Editing an antibody Fv against a DUF5666 protein

The target was a DUF5666 domain-containing protein from Hyphomicrobiales: MSNFVQNNCRVLGTHLTGTTNTTVLTATGYTQVIGVRLSNITSSDKTASVGFYSISATDEYKLLFQHIVPANSAVWLPLDAFALNVGDEIRVQASAANSIDVVTSIAEVPGRSG

The starting Fv, with its heavy chain (HC) and light chain (LC) each numbered sequentially, was: VH: QVQLQESGPGLVKPSETLSLTCTVSGFSIIGSPLHWVRQAPGKGLEWLGVILAGGAALYNTPFTSRLTISVDTSKNQFSLKLSSVTAADTAVYYCARWYEGEKNHWGQGTLVTVSS VL: EIVLTQSPDFQSVTPKEKVTITCRASQSNDDFIHWYQQKPDQSPKLLIKHASRLASGIPSRFSGSGSGTDFTLTINSLEAEDAATYYCQQTLNFPYTFGQGTKLEIK

Folding the sequences together gives this model.
């Protein structure tokens, strides 16, 4: 059996049930975020915000702020070369309860933690 | 209103396990990194570890073999267990939440004395 | 591990004076240095975040500066309630560390 290094690509889903800022990803190892999809499952326009929480800074930085997500449609936020260290987070906040589904695409480096 | 409150026995015998609970109100424990810090009487602050929003814990190097931080999401509590204690573990123990969108929140602290 | 060394350990100061406390990091820390005030029998209170950002509700006589390895907390006109122990903290890397503390007394 040959040894090789490969990233674990996976997709995480979150239903935003309220309007509170919600953690959709917490890095437990070195993680690259490919992007975040925001899907409006309602028949009226909503807004959403996407934040990066740095555990080192103990601070959140907005990547997308109150961006319109049109009714019955989705918005894709690509995050090329966006790496998270252990404890960093992606957070999302919707303007209305039960209106936005969040799909986060990531690549993790397996075996890095051993 | 965010509030953290430490609780547990104030006296622990040497070689036994120190066990503390932090009860959290005003937010869901699931979505926040939560820290433990201690302070020996008359001494400075010492960071013990963190439980991350995803449930994994990281510990300060001297404590990796003795310290366990865990969460009980059903009770909105997280806890600290420190095994094989000595007099050097006598301290005020604080739980804390450090998050920009709100002020840093510390519990009021609880003194644990290790006495033989 | 990043070691934080504060100076001085103790300082006795007269009200209305300018007070300066320094924190030196053993390696470069950008601005991931934070300052806390702790009064007897109380939990620490955040004063300054990110080396220079005043925390909510903190009087403007407090300020912070520095980057990299050398950081300073300044109290521009000391008041009696400022008698406390002050700590710097780094959060750049695990484990998080605190300086040894600087105790300020009024006199």
């Amino acid at each position: 059996m040959s040894n090789f290094v490969q990233n674990n690509c996976r997709v995480l889903g979150t239903h935003l049930t309220g309007t509170t800022n919600t953690t959709v990803l917490t890095a437990t190892g070195y993680t690259q975020v490919i992007g975040v999809r925001l899907s409006n499952i309602t028949s009226s326009d909503k807004t959403a915000s996407v934040g990066f929480y740095s555990i080192s800074a103990t601070d959140e930085y907005k990547l997308l702020f109150q961006h319109i997500v049109p009714a019955n449609s989705a918005v894709w936020l690509p995050l090329d070369a966006f790496a998270l260290n252990v404890g960093d987070e992606i957070r999302v906040q919707a303007s209305a309860a039960n209106s936005i589904d969040v799909v986060t695409s990531i690549a993790e480096v397996p075996g890095r933690s051993g | 209103q965010v509030q953290l409150q430490e609780s547990g026995p104030g006296l622990v015998k040497p070689s036994e396990t120190l066990s503390l609970t932090c009860t959290v109100s005003g937010f869901s424990i699931i979505g926040s990194p939560l820290h433990w810090v201690r302070q020996a009487p008359g001494k400075g602050l010492e960071w013990l570890g963190v439980i991350l929003a995803g449930g994994a814990a990281l510990y300060n190097t001297p404590f990796t073999s003795r310290l366990t931080i865990s969460v009980d999401t059903s009770k909105n509590q997280f806890s600290l267990k420190l095994s094989s204690v000595t007099a050097a573990d006598t301290a005020v123990y604080y739980c804390a939440r450090w998050y920009e969108g709100e002020k840093n929140h510390w519990g009021q602290g609880t003194l644990v004395t290790v006495s033989s | 591990e990043i070691v934080l060394t504060q100076s001085p350990d103790f300082q006795s100061v007269t009200p209305k004076e300018k007070v300066t406390i320094t924190c030196r990091a053993s390696q470069s820390n950008d601005d991931f240095i934070h300052w806390y005030q702790q009064k007897p029998d109380q939990s620490p209170k955040l004063l300054i975040k990110h080396a220079s950002r005043l925390a909510s509700g903190i009087p403007s006589r407090f300020s912070g500066s520095g980057s990299g390895t050398d950081f300073t907390l300044t109290i521009n006109s000391l008041e009696a309630e400022d008698a406390a122990t002050y700590y710097c903290q780094q959060t750049l890397n695990f484990p998080y560390t605190f300086g040894q503390g600087t105790k300020l007394e009024i006199k």

Every structure and outcome described here was predicted by a model, and none was verified by measurement.

1. We began with LC F32H, in CDR-L1, where the phenylalanine lay against target S56 and A57. The predicted effect on affinity was severely detrimental, so the starting design remained the incumbent, our best design so far. The variant could not be placed on the target with confidence. Perhaps the smaller, more polar histidine covered this target loop less well than the phenyl ring had.

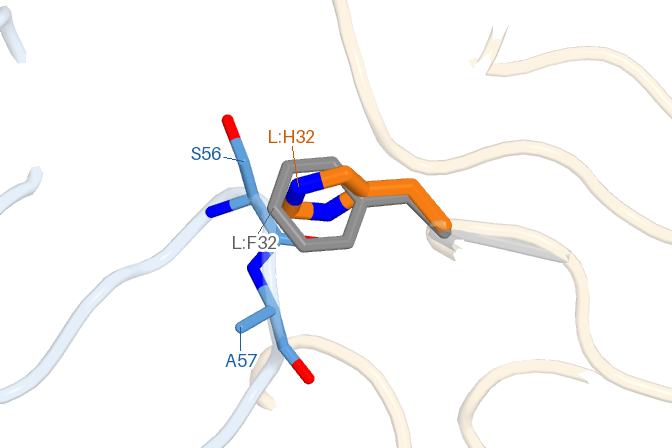
LC F32H overlaid on the earlier design's pose, with the old side chain in gray, the new one in orange, and target S56 and A57 in blue. Dashes in these pictures mark polar contacts in a single prediction; a bond that most other predictions lack is treated as absent in the text.

2. HC G54Y put a large ring on a CDR-H2 glycine that only grazed target T26. When the binder took on this edit, the predicted result was a heavy loss of binding, and the glycine stayed. No reliable binding geometry emerged. The tyrosine may have lacked room, or the loop may have needed a backbone shape that glycine adopts easily.

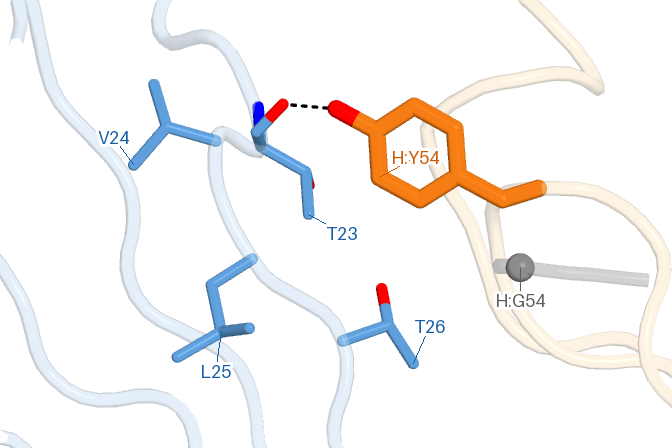
HC G54Y beside target T23, V24, L25 and T26.

3. In the same loop, HC L52I changed a leucine that rested on target T26 and G87. Grafting it onto the incumbent loosened the modelled grip on the target, and the edit was dropped. The new contacts were uncertain. Isoleucine is the same size as leucine but branches closer to the backbone, so shape probably mattered against these target strands.

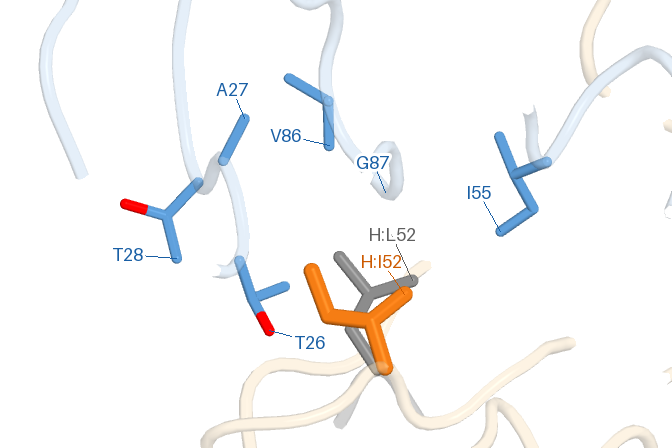
HC L52I with nearby target residues, including T26, V86 and G87.

4. LC T91H altered a CDR-L3 threonine that hydrogen-bonded to target S56 through both backbone and side chain, and leaned on target T58. With this edit made, recognition of the target was predicted to deteriorate, and the incumbent stood. The model gave no dependable arrangement for the complex. A histidine ring was plausibly too large for a spot where a short hydroxyl side chain had reached the target backbone.

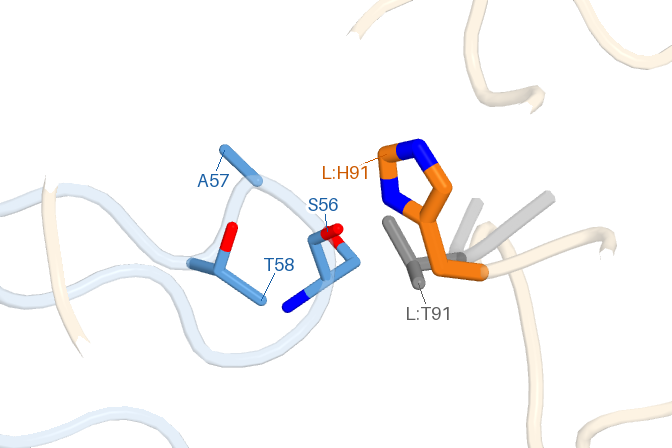
LC T91H next to target S56, A57 and T58.

5. HC P33L replaced the CDR-H1 proline that nestled against target Y53 and I55. The variant complex was predicted to bind far less tightly than the incumbent, so proline was retained. With no trustworthy pose to inspect, we could only infer that the compact ring fitted those two side chains, or braced its own loop, in a way leucine could not.

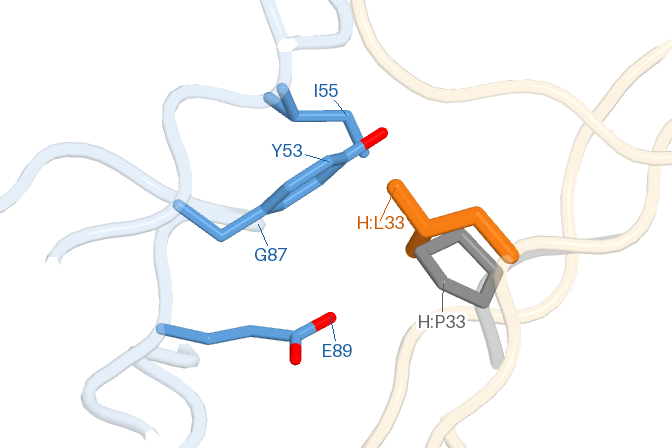
HC P33L overlaid on the earlier design's pose, near target Y53, I55, G87 and E89.

6. This trial combined HC L58G with LC T91L. The CDR-H2 leucine had touched target V86, while the threonine had engaged target S56 and T58. With both edits, expected affinity decreased sharply, and neither was kept. The binding mode was left unresolved. One edit removed a hydrophobic contact and the other traded a hydrogen-bonding hydroxyl for bulk, so either or both could have been responsible.

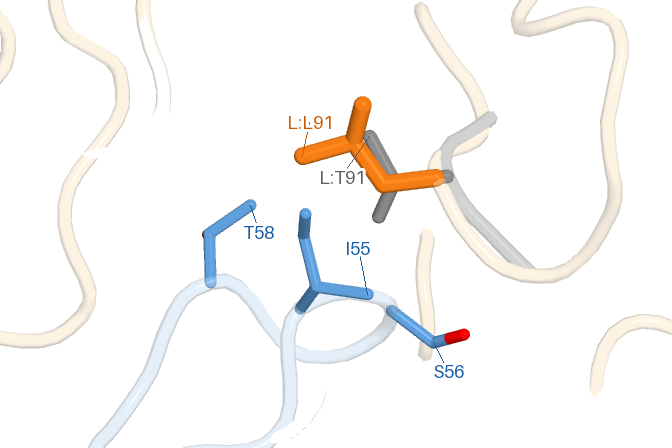
LC T91L overlaid on the earlier design's pose, with target I55, S56 and T58.

7. HC P33V came together with LC F32N, changing the proline against target Y53 and I55 and the phenylalanine against target S56 and A57. The computed effect on affinity was detrimental, and the incumbent stayed. The new side chains could not be located reliably. Lost ring packing was a plausible cause, though the blame could not be divided, and the contacts did not explain why this pair cost less than either earlier single edit at these positions.

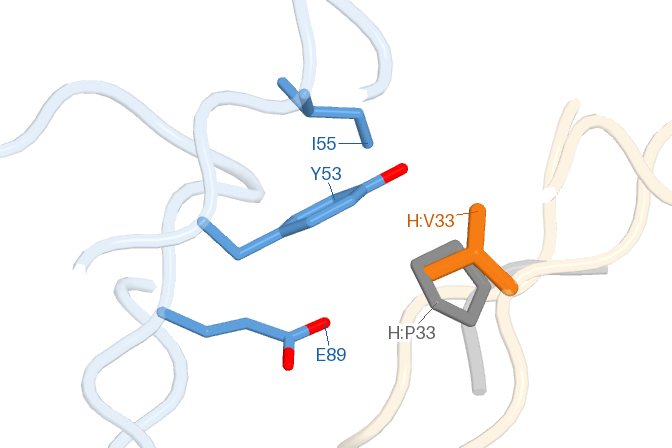
HC P33V beside target Y53, I55 and E89.

8. LC K49N changed a framework lysine that hydrogen-bonded to both the backbone and the side chain of target T58. Once the binder took it on, the modelled result was a loss of binding, and lysine remained. The variant's placement was doubtful. Asparagine can also donate hydrogen bonds, but it was probably too short to deliver them from this position.

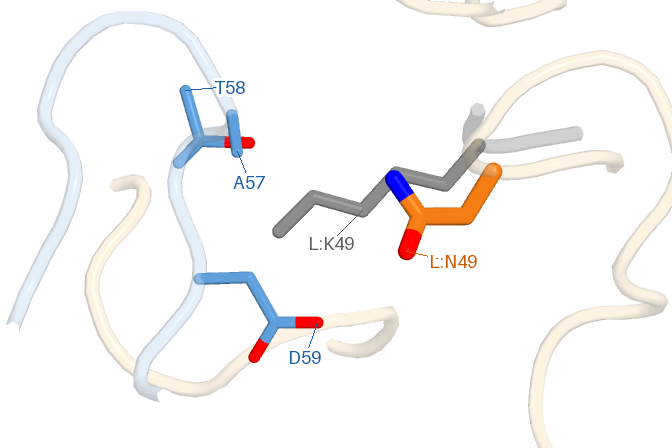
LC K49N near target A57, T58 and D59.

9. LC T91S returned to the threonine that bonded to target S56 and pressed on target T58. Grafted onto the incumbent, it left the predicted grip about the same and was not carried forward. Serine kept the hydrogen bond to the backbone of target S56, though the position's other contacts fell away. Set beside the histidine and leucine variants, this suggested that a small side chain with a hydroxyl was the main requirement.

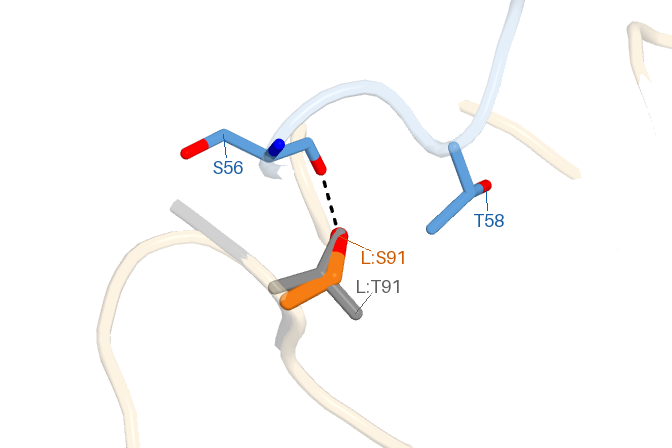
LC T91S with target S56 and T58.

10. LC R53K exchanged one positive residue for another in CDR-L2, where the arginine formed a salt bridge with target D59. After this edit, recognition was expected to continue essentially unaltered, and the incumbent kept its arginine. The lysine made no lasting contact with the target. The bridge therefore seemed to contribute little, as often happens when water competes for charged groups, although a nearby positive charge might still have helped.

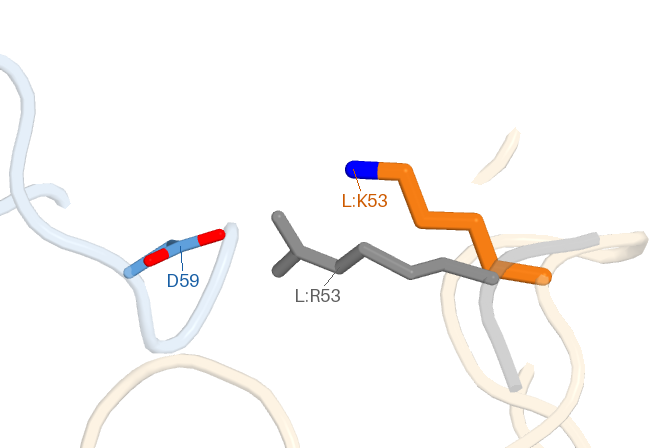
LC R53K and target D59.

11. LC L92S changed a CDR-L3 leucine that used its backbone to hydrogen-bond to target S56. The resulting complex was predicted to bind more tightly, and this variant became the incumbent. Serine preserved the backbone bond, while LC H50 stopped packing against target A57. Those contacts did not explain the gain. Possibly a small polar residue suited a position where the greasy side chain had found no partner on the target.

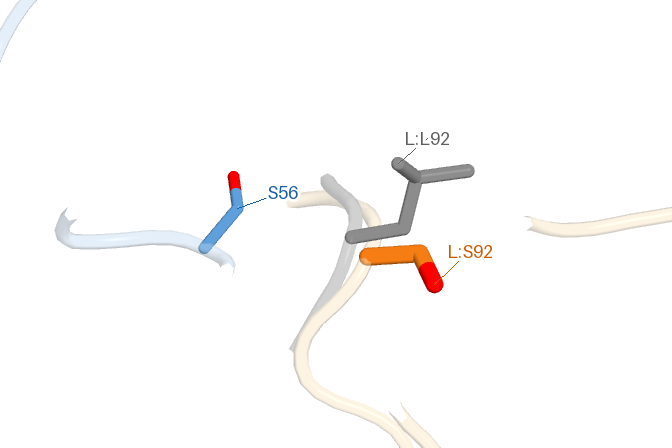
LC L92S beside target S56.

12. On the design now carrying LC L92S, HC P33D replaced the proline lying against target Y53 and I55. In that event, predicted affinity decreased steeply, and the edit was discarded. No convincing pose was found. A carboxylate would likely be costly to bury against these side chains, but since the leucine and valine variants had also fallen behind, the loss of proline itself may have been the common problem.

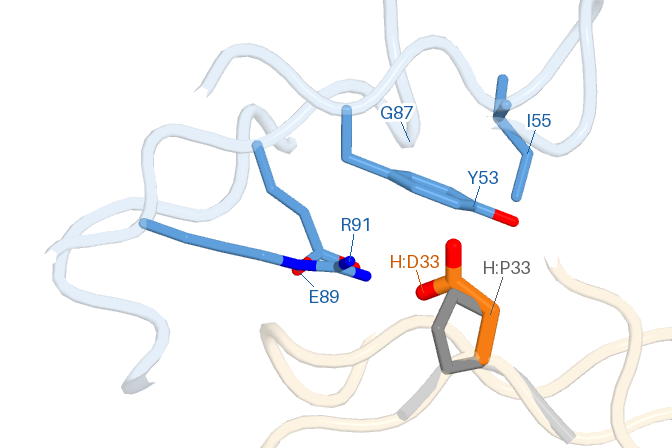
HC P33D overlaid on the earlier design's pose, among target Y53, I55, G87, E89 and R91.

13. HC W98F and HC Y99L were made together in CDR-H3. Both old residues had been well engaged in the starting model, but in the incumbent the tryptophan only brushed target Y53 and T58, and the tyrosine only brushed Y53. The predicted effect on affinity was beneficial, and both edits joined the incumbent. HC F98 made a backbone hydrogen bond to target Y53 and settled against target T58, which HC L99 scarcely reached. HC E100 also came to rest against target E60. Smaller side chains may have let the loop sit closer, though neither edit could be credited alone.

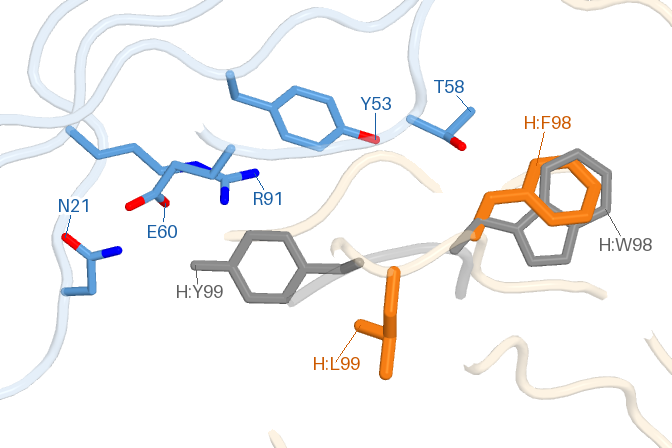
HC W98F and HC Y99L with target N21, Y53, T58, E60 and R91.

14. HC G101K added a long, positive side chain to a CDR-H3 glycine whose backbone hydrogen-bonded to target D59. For a binder taking on this edit, the computed result was a major loss of binding, so glycine was kept. The model could not settle on an interface. Lysine near aspartate might look attractive, but the close backbone approach probably depended on glycine's small size or conformational freedom.

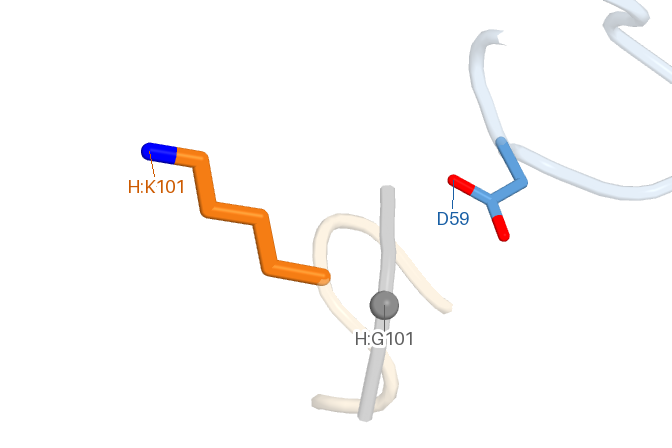
HC G101K near target D59.

15. HC G101A was paired with LC H34Y. The glycine had bonded to target D59, and the CDR-L1 histidine had only skimmed target A57 and T58. Grafting the pair onto the incumbent loosened its predicted grip, and both were dropped. LC Y34 formed hydrogen bonds to target T58 and the backbone of target A57, and HC L99 gained packing against target Y53. However, HC A101 lost the backbone bond and merely grazed target T58 and D59. LC K49 lost its packing and side-chain bond with target T58, and HC E100 no longer rested on target E60. The tyrosine may have displaced the lysine, or the alanine may have shifted CDR-H3, and the new contacts apparently did not repay the losses.

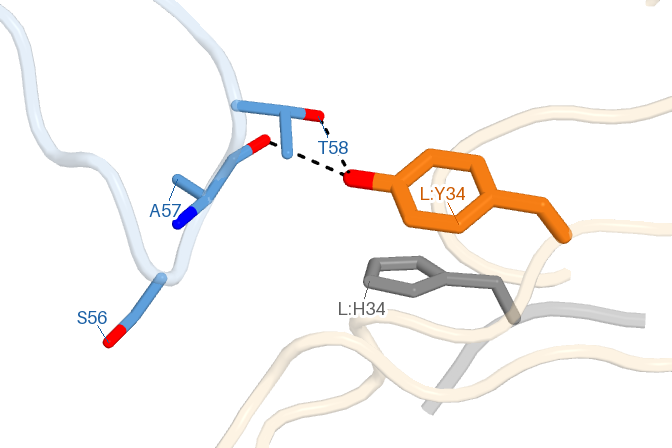
LC H34Y beside target S56, A57 and T58.

16. HC L99G removed a CDR-H3 side chain that had only glancing contact with target T58. With the edit made, recognition was predicted to improve, and the variant became the incumbent. The glycine itself lay just within reach of target Y53 and T58. Over in CDR-H2, HC A53 gained a backbone hydrogen bond to target T26, while HC L52 lost its packing there. The benefit was probably indirect, with reduced bulk or added flexibility letting the HC reseat itself.

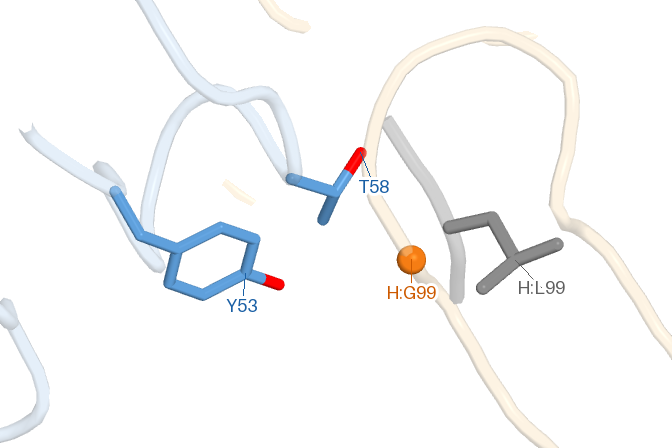
HC L99G with target Y53 and T58.

The best design overall carried LC L92S, HC W98F and HC Y99G, the last reached by way of leucine. It was predicted to bind far better than the starting design, with moderate confidence in the modelled interface. Its sequence was: VH: QVQLQESGPGLVKPSETLSLTCTVSGFSIIGSPLHWVRQAPGKGLEWLGVILAGGAALYNTPFTSRLTISVDTSKNQFSLKLSSVTAADTAVYYCARFGEGEKNHWGQGTLVTVSS VL: EIVLTQSPDFQSVTPKEKVTITCRASQSNDDFIHWYQQKPDQSPKLLIKHASRLASGIPSRFSGSGSGTDFTLTINSLEAEDAATYYCQQTSNFPYTFGQGTKLEIK

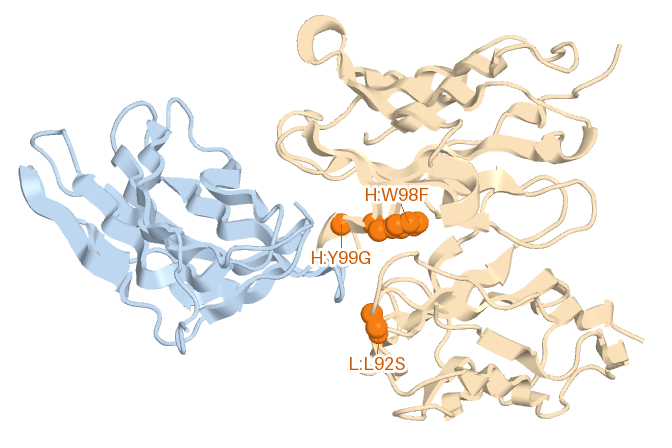
The whole final complex, with the target in pale blue, the binder in pale orange, and the side chains that differ from the start as orange spheres.

So what did this target want? The predictions favored a binder that gripped the target stretch from Y53 to E60, largely through hydrogen bonds involving backbone atoms. On the LC, they favored an aromatic, nonpolar F32 over target S56 and A57, a long donor at K49 for target T58, a small hydroxyl residue at 91, and serine over leucine at 92. Either arginine or lysine served at LC 53. LC H50 met target A57 and D59, and LC F94 and Y96 held target I55, although these were never varied.

On the HC, the predictions favored proline at 33, leucine at 52 against target G87, and glycine at 54. They also favored a slim CDR-H3, with F98 against target T58, an edit tested only in a pair, and glycines at 99 and 101. HC G31 and A53 along target T23 and T26, HC L58 on target V86, and a salt bridge from HC E100 to target R91 completed the interface, though HC E100 also sat near the like charge of target E60. What the predictions disfavored was replacing HC P33 or LC F32, shortening LC K49, rebranching HC L52, or adding bulk at HC 54, HC 101 or LC 91. Every predicted gain came from shrinking side chains that were making little contact with the target.